# Substitutions in a minibinder against a RelE/ParE family toxin

The target is a bacterial toxin of the RelE/ParE family, part of a type II toxin-antitoxin system.

Target sequence: MMHPSSKSPLTRLVYDGRVLRIEFYVAPNGTAPAEDWLEQLSVAAQQKFAALFVRMGDTGKIWNERKFKHLTGTDQLFEFKVEADRILCFFFVGRRLILMHGFRKAVDKTPQREIDRAEAYKKDFEGRARYEN

The site combines a strand and loop (target R12 to R18) with a largely helical surface (target E35 to T59). It offers nonpolar side chains such as L38, V43, A50, A51 and V54 among polar and charged ones. The binder is a helical protein of 93 residues.

Starting binder sequence: DEDDFYESLSGNIKALMRKVMSQADNEDDLDDVLDDILDELSDEELDEFLEELERFFSRFSRLFGFVFRKYKMSPRERVKFYLELIYLVLRNQ

Predicted structure:
């Protein structure tokens, strides 16, 4: 017997790029933490993140570590950076980049609570994604 | 890369962006440069550019629609928004 489909969508589309699909993670309760965060930012900040999503979606890479980087010591977590604002994400099979949540960084290092939060979202997404097929 | 993105723009948008990029050296210049350029366009030209831009950015179907409605953006403001976005993509290598 096939596993039942999830009632909540796993993601909402952000940008369908030539190389990667950029998607907001959607939690089981239907909230999209990265989407909710992004919508609270100024129009200028939203524009700047959108430009990074276009570049990432169409090229698969952003070399400038002031804009995008791997979080050292984590299991494949990355961050988009605009000023002090961050959006944590991870790459998933099928050329997908999943945006998990955002926060404002007050210190040089990403706080462990934000990493733990993103890892919990990643685990939730991966668990539910196994039943999509 | 940057060249592939630029080459995917329509000829009309490319011409407009060449003018923008030649006059705006950085983000601080951009607002005034765009206002000067857009002030020379008729309402009909703005609507035509907006249609082209919306086709090009159709992949952002949800994000921008919310912004445009929340802030009640006019066609001119929407064109400016899209040109600012293109500028950011082209300059943020």
């Amino acid at each position: 017997m096939m596993h039942p489909s999830s009632k909540s969508p796993l993601t909402r589309l952000v940008y369908d790029g030539r190389v990667l699909r950029i998607e907001f993670y959607v939690a089981p309760n239907g909230t999209a933490p990265a989407e909710d965060w992004l919508e609270q930012l100024s129009v200028a900040a939203q524009q700047k993140f959108a430009a990074l999503f276009v570049r990432m979606g169409d090229t698969g890479k952003i070399w400038n570590e002031r804009k995008f980087k791997h979080l050292t010591g984590t299991d494949q977590l990355f961050e988009f950076k605009v000023e002090a604002d961050r959006i944590l994400c991870f790459f998933f099979v099928g050329r997908r980049l999943i945006l998990m949540h955002g926060f404002r960084k007050a210190v040089d290092k990403t706080p462990q609570r934000e990493i733990d939060r993103a890892e919990a979202y990643k685990k939730d997404f991966e668990g539910r994604a196994r039943y999509e097929n | 890369d940057e060249d592939d993105f630029y080459e995917s723009l329509s000829g009309n948008i490319k011409a407009l962006m060449r003018k923008v990029m030649s006059q705006a050296d950085n983000e601080d210049d951009l607002d005034d440069v765009l206002d000067d350029i857009l002030d020379e366009l008729s309402d009909e030209e703005l609507d035509e550019f907006l249609e082209e831009l919306e086709r090009f950015f159709s992949r952002f179907s949800r994000l921008f629609g919310f912004v445009f409605r929340k802030y009640k953006m006019s066609p001119r403001e929407r064109v400016k928004f899209y040109l600012e976005l293109i500028y950011l993509v082209l300059r943020n290598q």

All structures and binding effects here are computed, not measured. Each step applies substitutions to the working design, the best so far, and is compared with it. Substituted residues always belong to the binder.

## Step 1: L63→F + E84→P

L63 in helix 5 rests against target L38, and E84 in helix 6 hydrogen-bonds to target Q47. Our calculations indicate that the pair strongly disfavors complex formation.

F63 reaches target F24 as well as L38, but P84 only grazes target Q47, and binder L88 also loses that residue. Proline lacks a backbone NH and may distort helix 6, making it the likelier culprit.

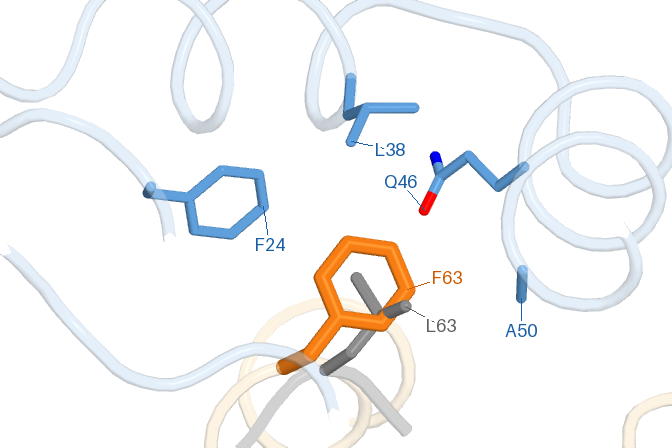
L63→F near target F24, L38, Q46 and A50, with the old side chain gray, the new one orange and target residues blue. Here and below, any dashes link polar atoms that lie close in one sampled model; a bond that most other predictions lack is treated as absent in the text.

## Step 2: R59→Q + K70→L

Loop residue R59 lies against target Y15 and D16 and hydrogen-bonds to the D16 backbone. K70 in helix 5 just brushes target E39. The combination likely carries a large binding penalty.

The variant cannot be placed reliably on the target. Both substitutions remove positive charge near acidic target residues, which may contribute.

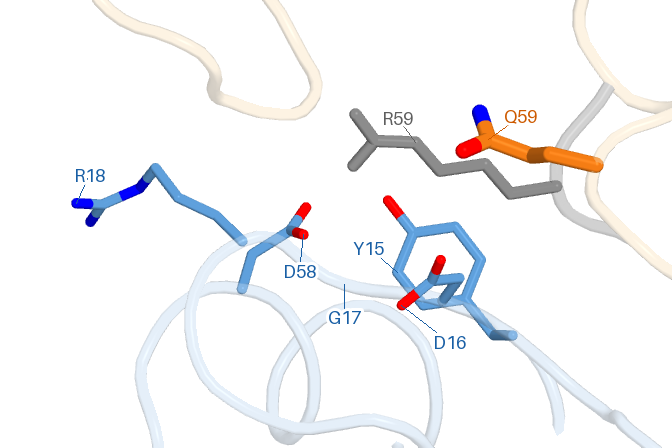
R59→Q with target Y15, D16, G17, R18 and D58.

## Step 3: F5→Q + F60→R

F5 in helix 1 touches target V54, while loop residue F60 covers target Y15, A50 and V54. Scoring this pair suggests poorer binding.

Q5 moves to target D58. R60 keeps target Y15 and forms a backbone hydrogen bond with D16, and binder S61 and L63 gain contacts nearby. Neither substituted residue now covers target V54, and the added contacts apparently do not repay the lost nonpolar burial.

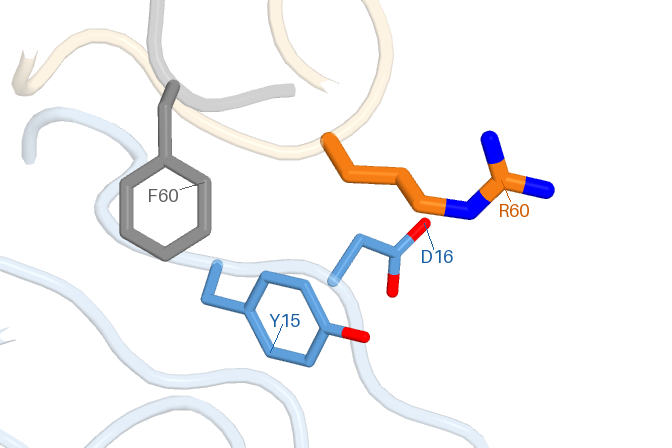
F60→R with target Y15 and D16, the old binder superposed on the new pose.

## Step 4: E27→D + Y71→F + L88→M

E27 in helix 3 forms a salt bridge with target K48. Y71 in helix 5 meets target V43, and L88 in helix 6 lies along target Q47 and K48. The modelled interaction suffers.

F71 and M88 preserve their contacts, and M88 adds target A51. However, D27 makes no lasting contact, and binder Q93 loses its backbone hydrogen bond to target R55. Aspartate may be too short for the salt bridge.

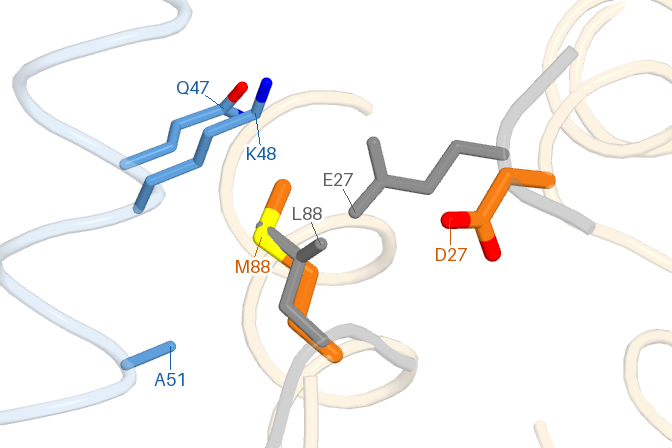
L88→M and E27→D with target Q47, K48 and A51.

## Step 5: F64→I + L88→D

F64 in helix 5 sits on target A50, and L88 borders target Q47 and K48. Predicted target engagement falls below that of the working design.

I64 no longer holds a contact, D88 touches target A51 instead, and binder L85 loses target A50. Isoleucine probably lacks the ring's reach, while aspartate brings charge against a nonpolar patch.

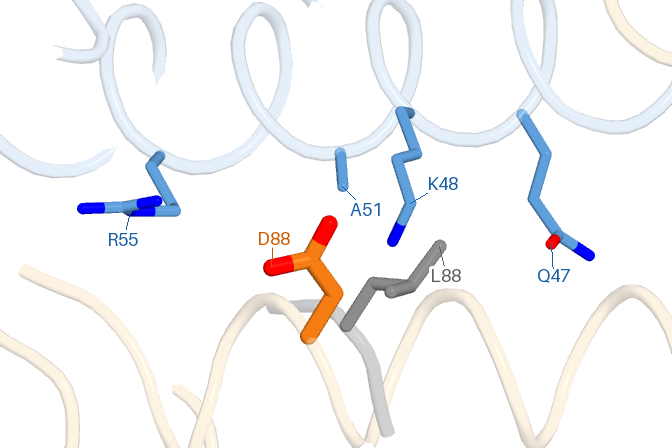
L88→D with target Q47, K48, A51 and R55.

## Step 6: F60→Q + V89→F

F60 spans target Y15, A50 and V54, and V89 in helix 6 fits against target A51 and V54. The calculations indicate that these substitutions heavily disfavor the complex.

No dependable binding pose emerges. Glutamine may cover the nonpolar patch poorly, while phenylalanine may crowd a space suited to valine.

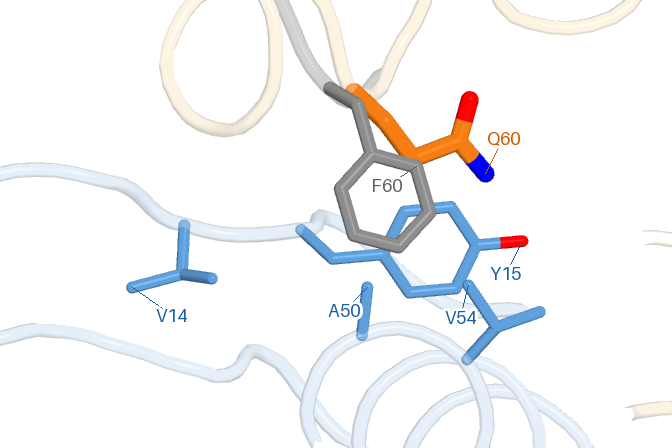
F60→Q with target V14, Y15, A50 and V54.

## Step 7: D4→Q + F81→R

D4 in helix 1 touches target R18. F81 in helix 6 rests on target V43 and Q47, and its backbone hydrogen-bonds to Q47. This pair likely weakens binding a great deal.

Q4 gains a hydrogen bond to target R18. R81 retains target V43 and the backbone bond but stops packing against Q47, and binder F60 loses target V54. A flexible, charged side chain is plausibly a poor replacement for the ring at 81.

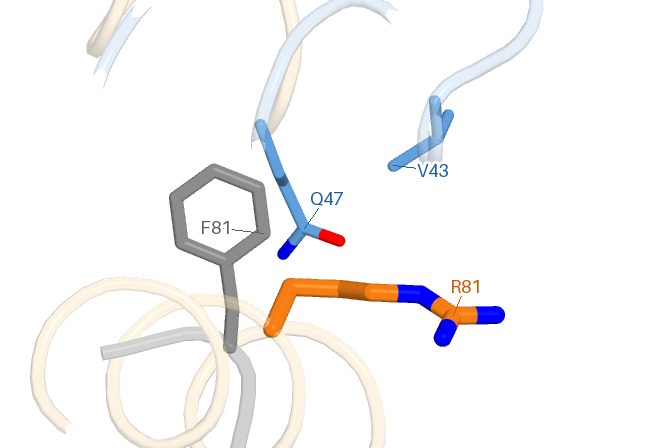
F81→R with target V43 and Q47.

## Step 8: F5→H + E84→R + L88→F

F5 contacts target V54, E84 hydrogen-bonds to target Q47, and L88 lies against target Q47 and K48. Scoring the variant suggests weaker binding.

R84 and F88 keep those partners, while H5 trades target V54 for a hydrogen bond to D58. As in step 3, a more polar residue at 5 leaves the nonpolar patch, which may explain part of the loss.

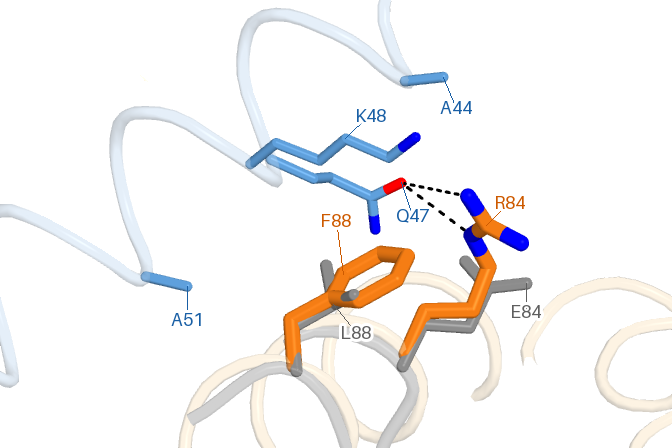
L88→F and E84→R with target A44, Q47, K48 and A51.

## Step 9: L85→G + Q93→N

L85 in helix 6 covers target A50 and A51. The backbone of C-terminal Q93 hydrogen-bonds to target R55. The computed interaction suffers severely.

The model finds no convincing placement. Glycine removes a central nonpolar side chain and tends to destabilize helices, so it seems a likelier cause than the conservative terminal change.

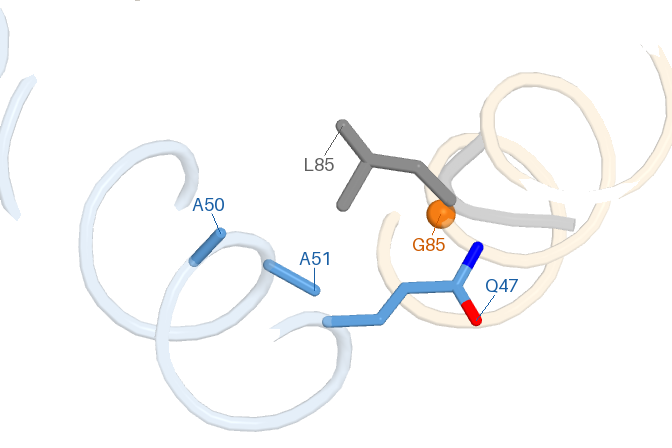
L85→G with target Q47, A50 and A51.

## Step 10: L63→A + E84→I

L63 contacts target L38, and E84 supplies a hydrogen bond to target Q47. Target engagement is predicted to be reduced.

A63 loses target L38 and only skims V14. I84 touches target Q47, but its side chain cannot hydrogen-bond. Either loss could account for the result.

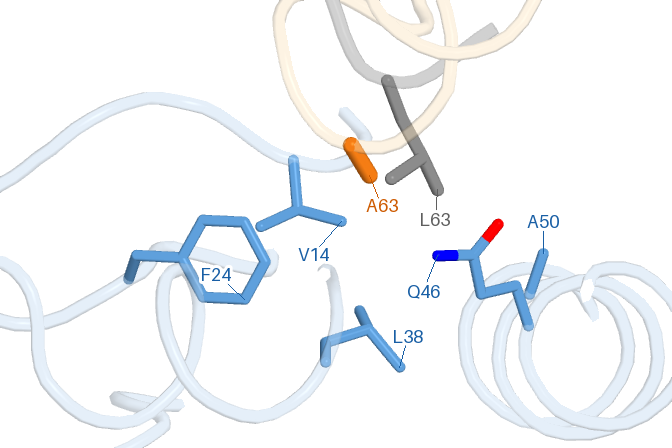
L63→A with target V14, F24, L38, Q46 and A50.

## Step 11: F60→Q + L85→V

F60, which also meets target Y15 and V54, shares target A50 with L85, which extends to A51. Our calculations indicate that the pair disfavors complex formation.

Q60 keeps target Y15 and bonds to D16 backbone to backbone, while V85 touches target Q47 and A51. Neither reaches target A50, probably a cost that a new salt bridge from binder E2 to target R55 cannot offset. Since F60→Q yields a pose here, V89→F may have deepened the loss in step 6.

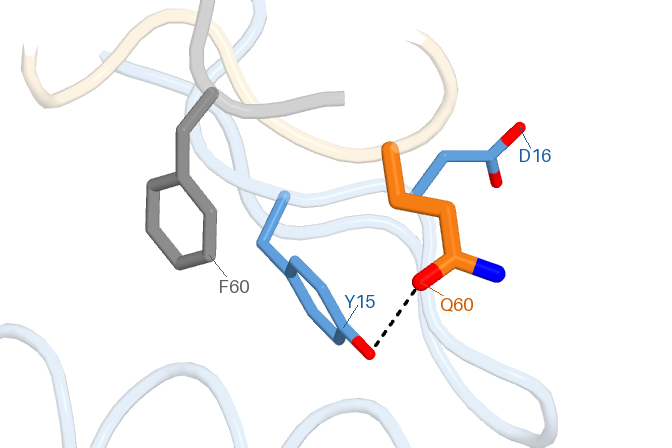
F60→Q with target Y15 and D16, the old binder superposed on the new pose.

## Step 12: F64→L + F66→M + L85→Q

In helix 5, F64 meets target A50 and F66 lies along target E39. L85 covers target A50 and A51. Together, the substitutions likely impair binding sharply.

The pose becomes uncertain. Removing aromatic rings while placing an amide against the target's alanines may erode the nonpolar center of the interface.

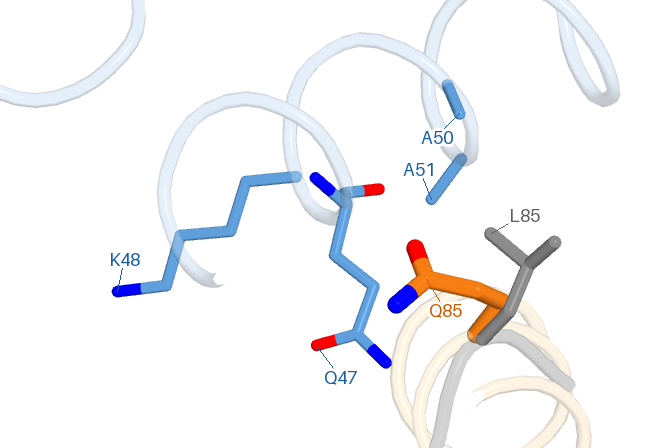
L85→Q with target Q47, K48, A50 and A51, the variant superposed on the earlier design's pose.

## Step 13: L63→F + Q93→D

L63 touches target L38, and the Q93 backbone bonds to target R55. Scoring this pair suggests better binding, and it becomes the working design.

F63 spans target L38 and Q46, while D93 has no persistent partner. Binder S8 gains a hydrogen bond to target R18, and R59 adds a backbone bond with target D16, although it now sits near the like-charged R18. The larger ring may fill the site better, but its effect is not isolated. This result strengthens the suspicion of proline in step 1.

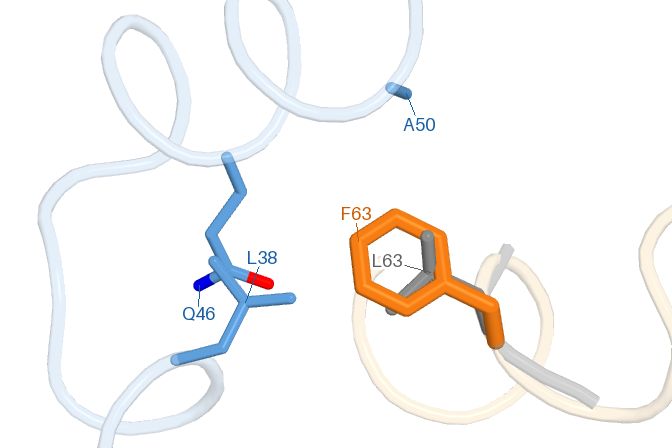
L63→F with target L38, Q46 and A50.

## Step 14: D1→S + V67→I

N-terminal D1 grazes target T59. In the current model, V67 in helix 5 only brushes target V43 and Q46. The predicted interaction benefits, and both substitutions are carried forward.

I67 settles against target V43 and Q46, while S1 lightly touches target D58 and T59. Isoleucine's extra carbon plausibly closes a gap, and removing negative charge near target D58 may also help.

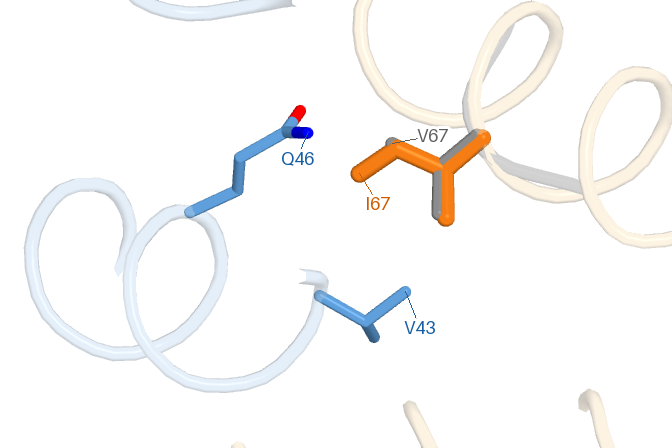
V67→I with target V43 and Q46.

## Step 15: I67→V + L88→I + D93→Q

I67 contacts target V43 and Q46, L88 contacts target Q47 and K48, and D93 skims target N64 and K67. Modelled engagement drops far below that of the working design.

V67 loosens again, I88 exchanges its partners for target A51, and Q93 has no stable contact. A new salt bridge from binder D4 to target R18 does not compensate. Undoing earlier substitutions may contribute, and isoleucine's branching close to the backbone may fit position 88 poorly.

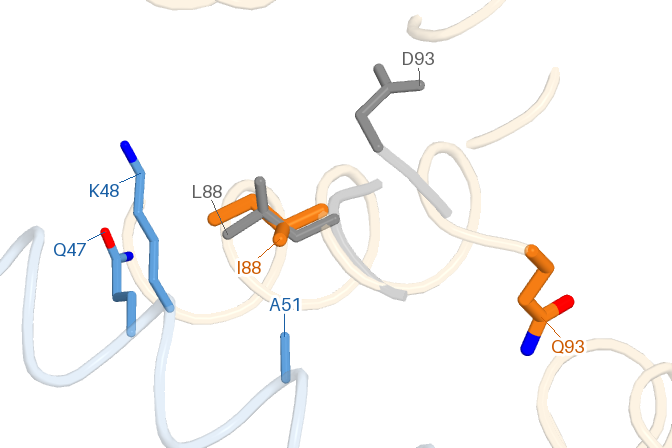
L88→I and D93→Q with target Q47, K48 and A51.

## Step 16: F64→N + L88→E + V89→W

F64 rests on target A50, L88 on target Q47 and K48, and V89 on target A51 and V54. The calculations indicate that this set greatly disfavors the complex.

No reliable pose is found. Polar groups at 64 and 88 probably weaken nonpolar packing, and tryptophan at 89 may be too bulky, echoing phenylalanine in step 6.

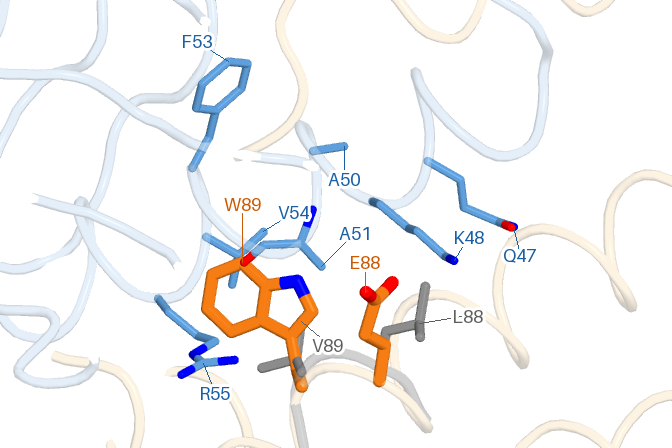
L88→E and V89→W with target Q47, K48, A50, A51, F53, V54 and R55, the variant superposed on the earlier design's pose.

## Step 17: E2→I + I13→L + L41→K

E2 in helix 1 forms a salt bridge with target R55. Binder I13 in helix 2 and loop residue L41 have no regular target contact. The combination likely favors complex formation and is kept.

I2 lies against target R55 and T59, and binder L85 gains target Q47. Packing along the arginine's aliphatic stem may outweigh the lost salt bridge. Binder L13 and K41 still make no lasting contact, so any contribution from them is unexplained.

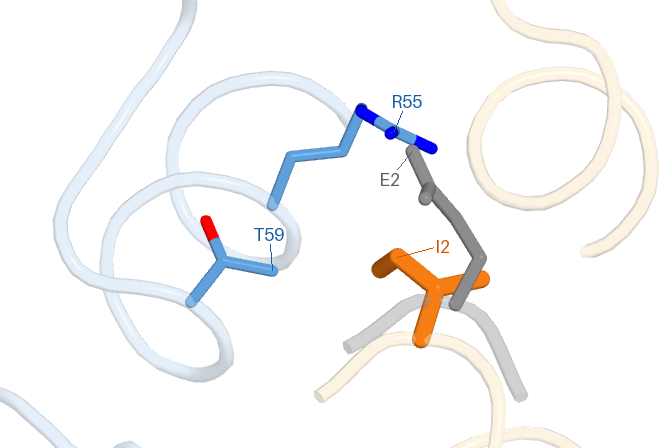
E2→I with target R55 and T59.

## The final design

The best design overall comes from step 17 and carries D1→S + E2→I + I13→L + L41→K + L63→F + V67→I + Q93→D. It is predicted to bind far better than the start, with a confidently modelled interface.

Final binder sequence: SIDDFYESLSGNLKALMRKVMSQADNEDDLDDVLDDILDEKSDEELDEFLEELERFFSRFSRFFGFIFRKYKMSPRERVKFYLELIYLVLRND

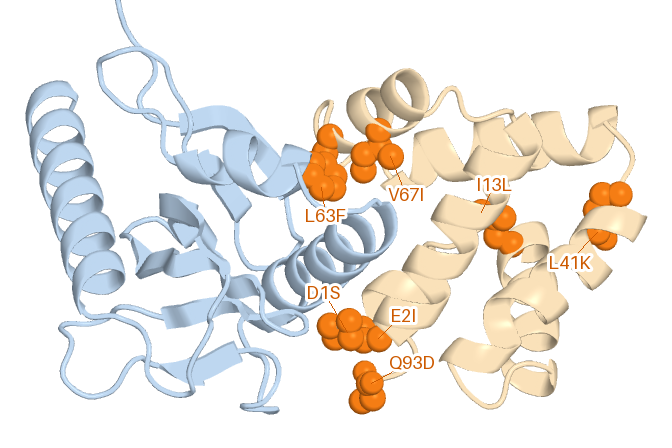
The final complex, with the target pale blue, the binder pale orange and side chains that differ from the start as orange spheres.

## What the predictions favor

Because substitutions always came in groups, preferences at single positions are inferences. The predictions favor nonpolar cover over target A50, A51 and V54: phenylalanine at binder 5, 60 and 64, leucine at 85 and 88, and a compact valine at 89. Beside this center, they favor binder F63 against target L38, I67 and F81 around target V43, and I2 against target R55 and T59.

At the rim, the best models retain binder E27 paired with target K48, E84 hydrogen-bonded to target Q47, and R59 bonded to the target D16 backbone.

The predictions argue against polar or smaller residues in the nonpolar center, bulky aromatics at binder 89, and proline or glycine on the binding face of helix 6. Added hydrogen bonds and salt bridges do not rescue the modelled variants that give up central packing.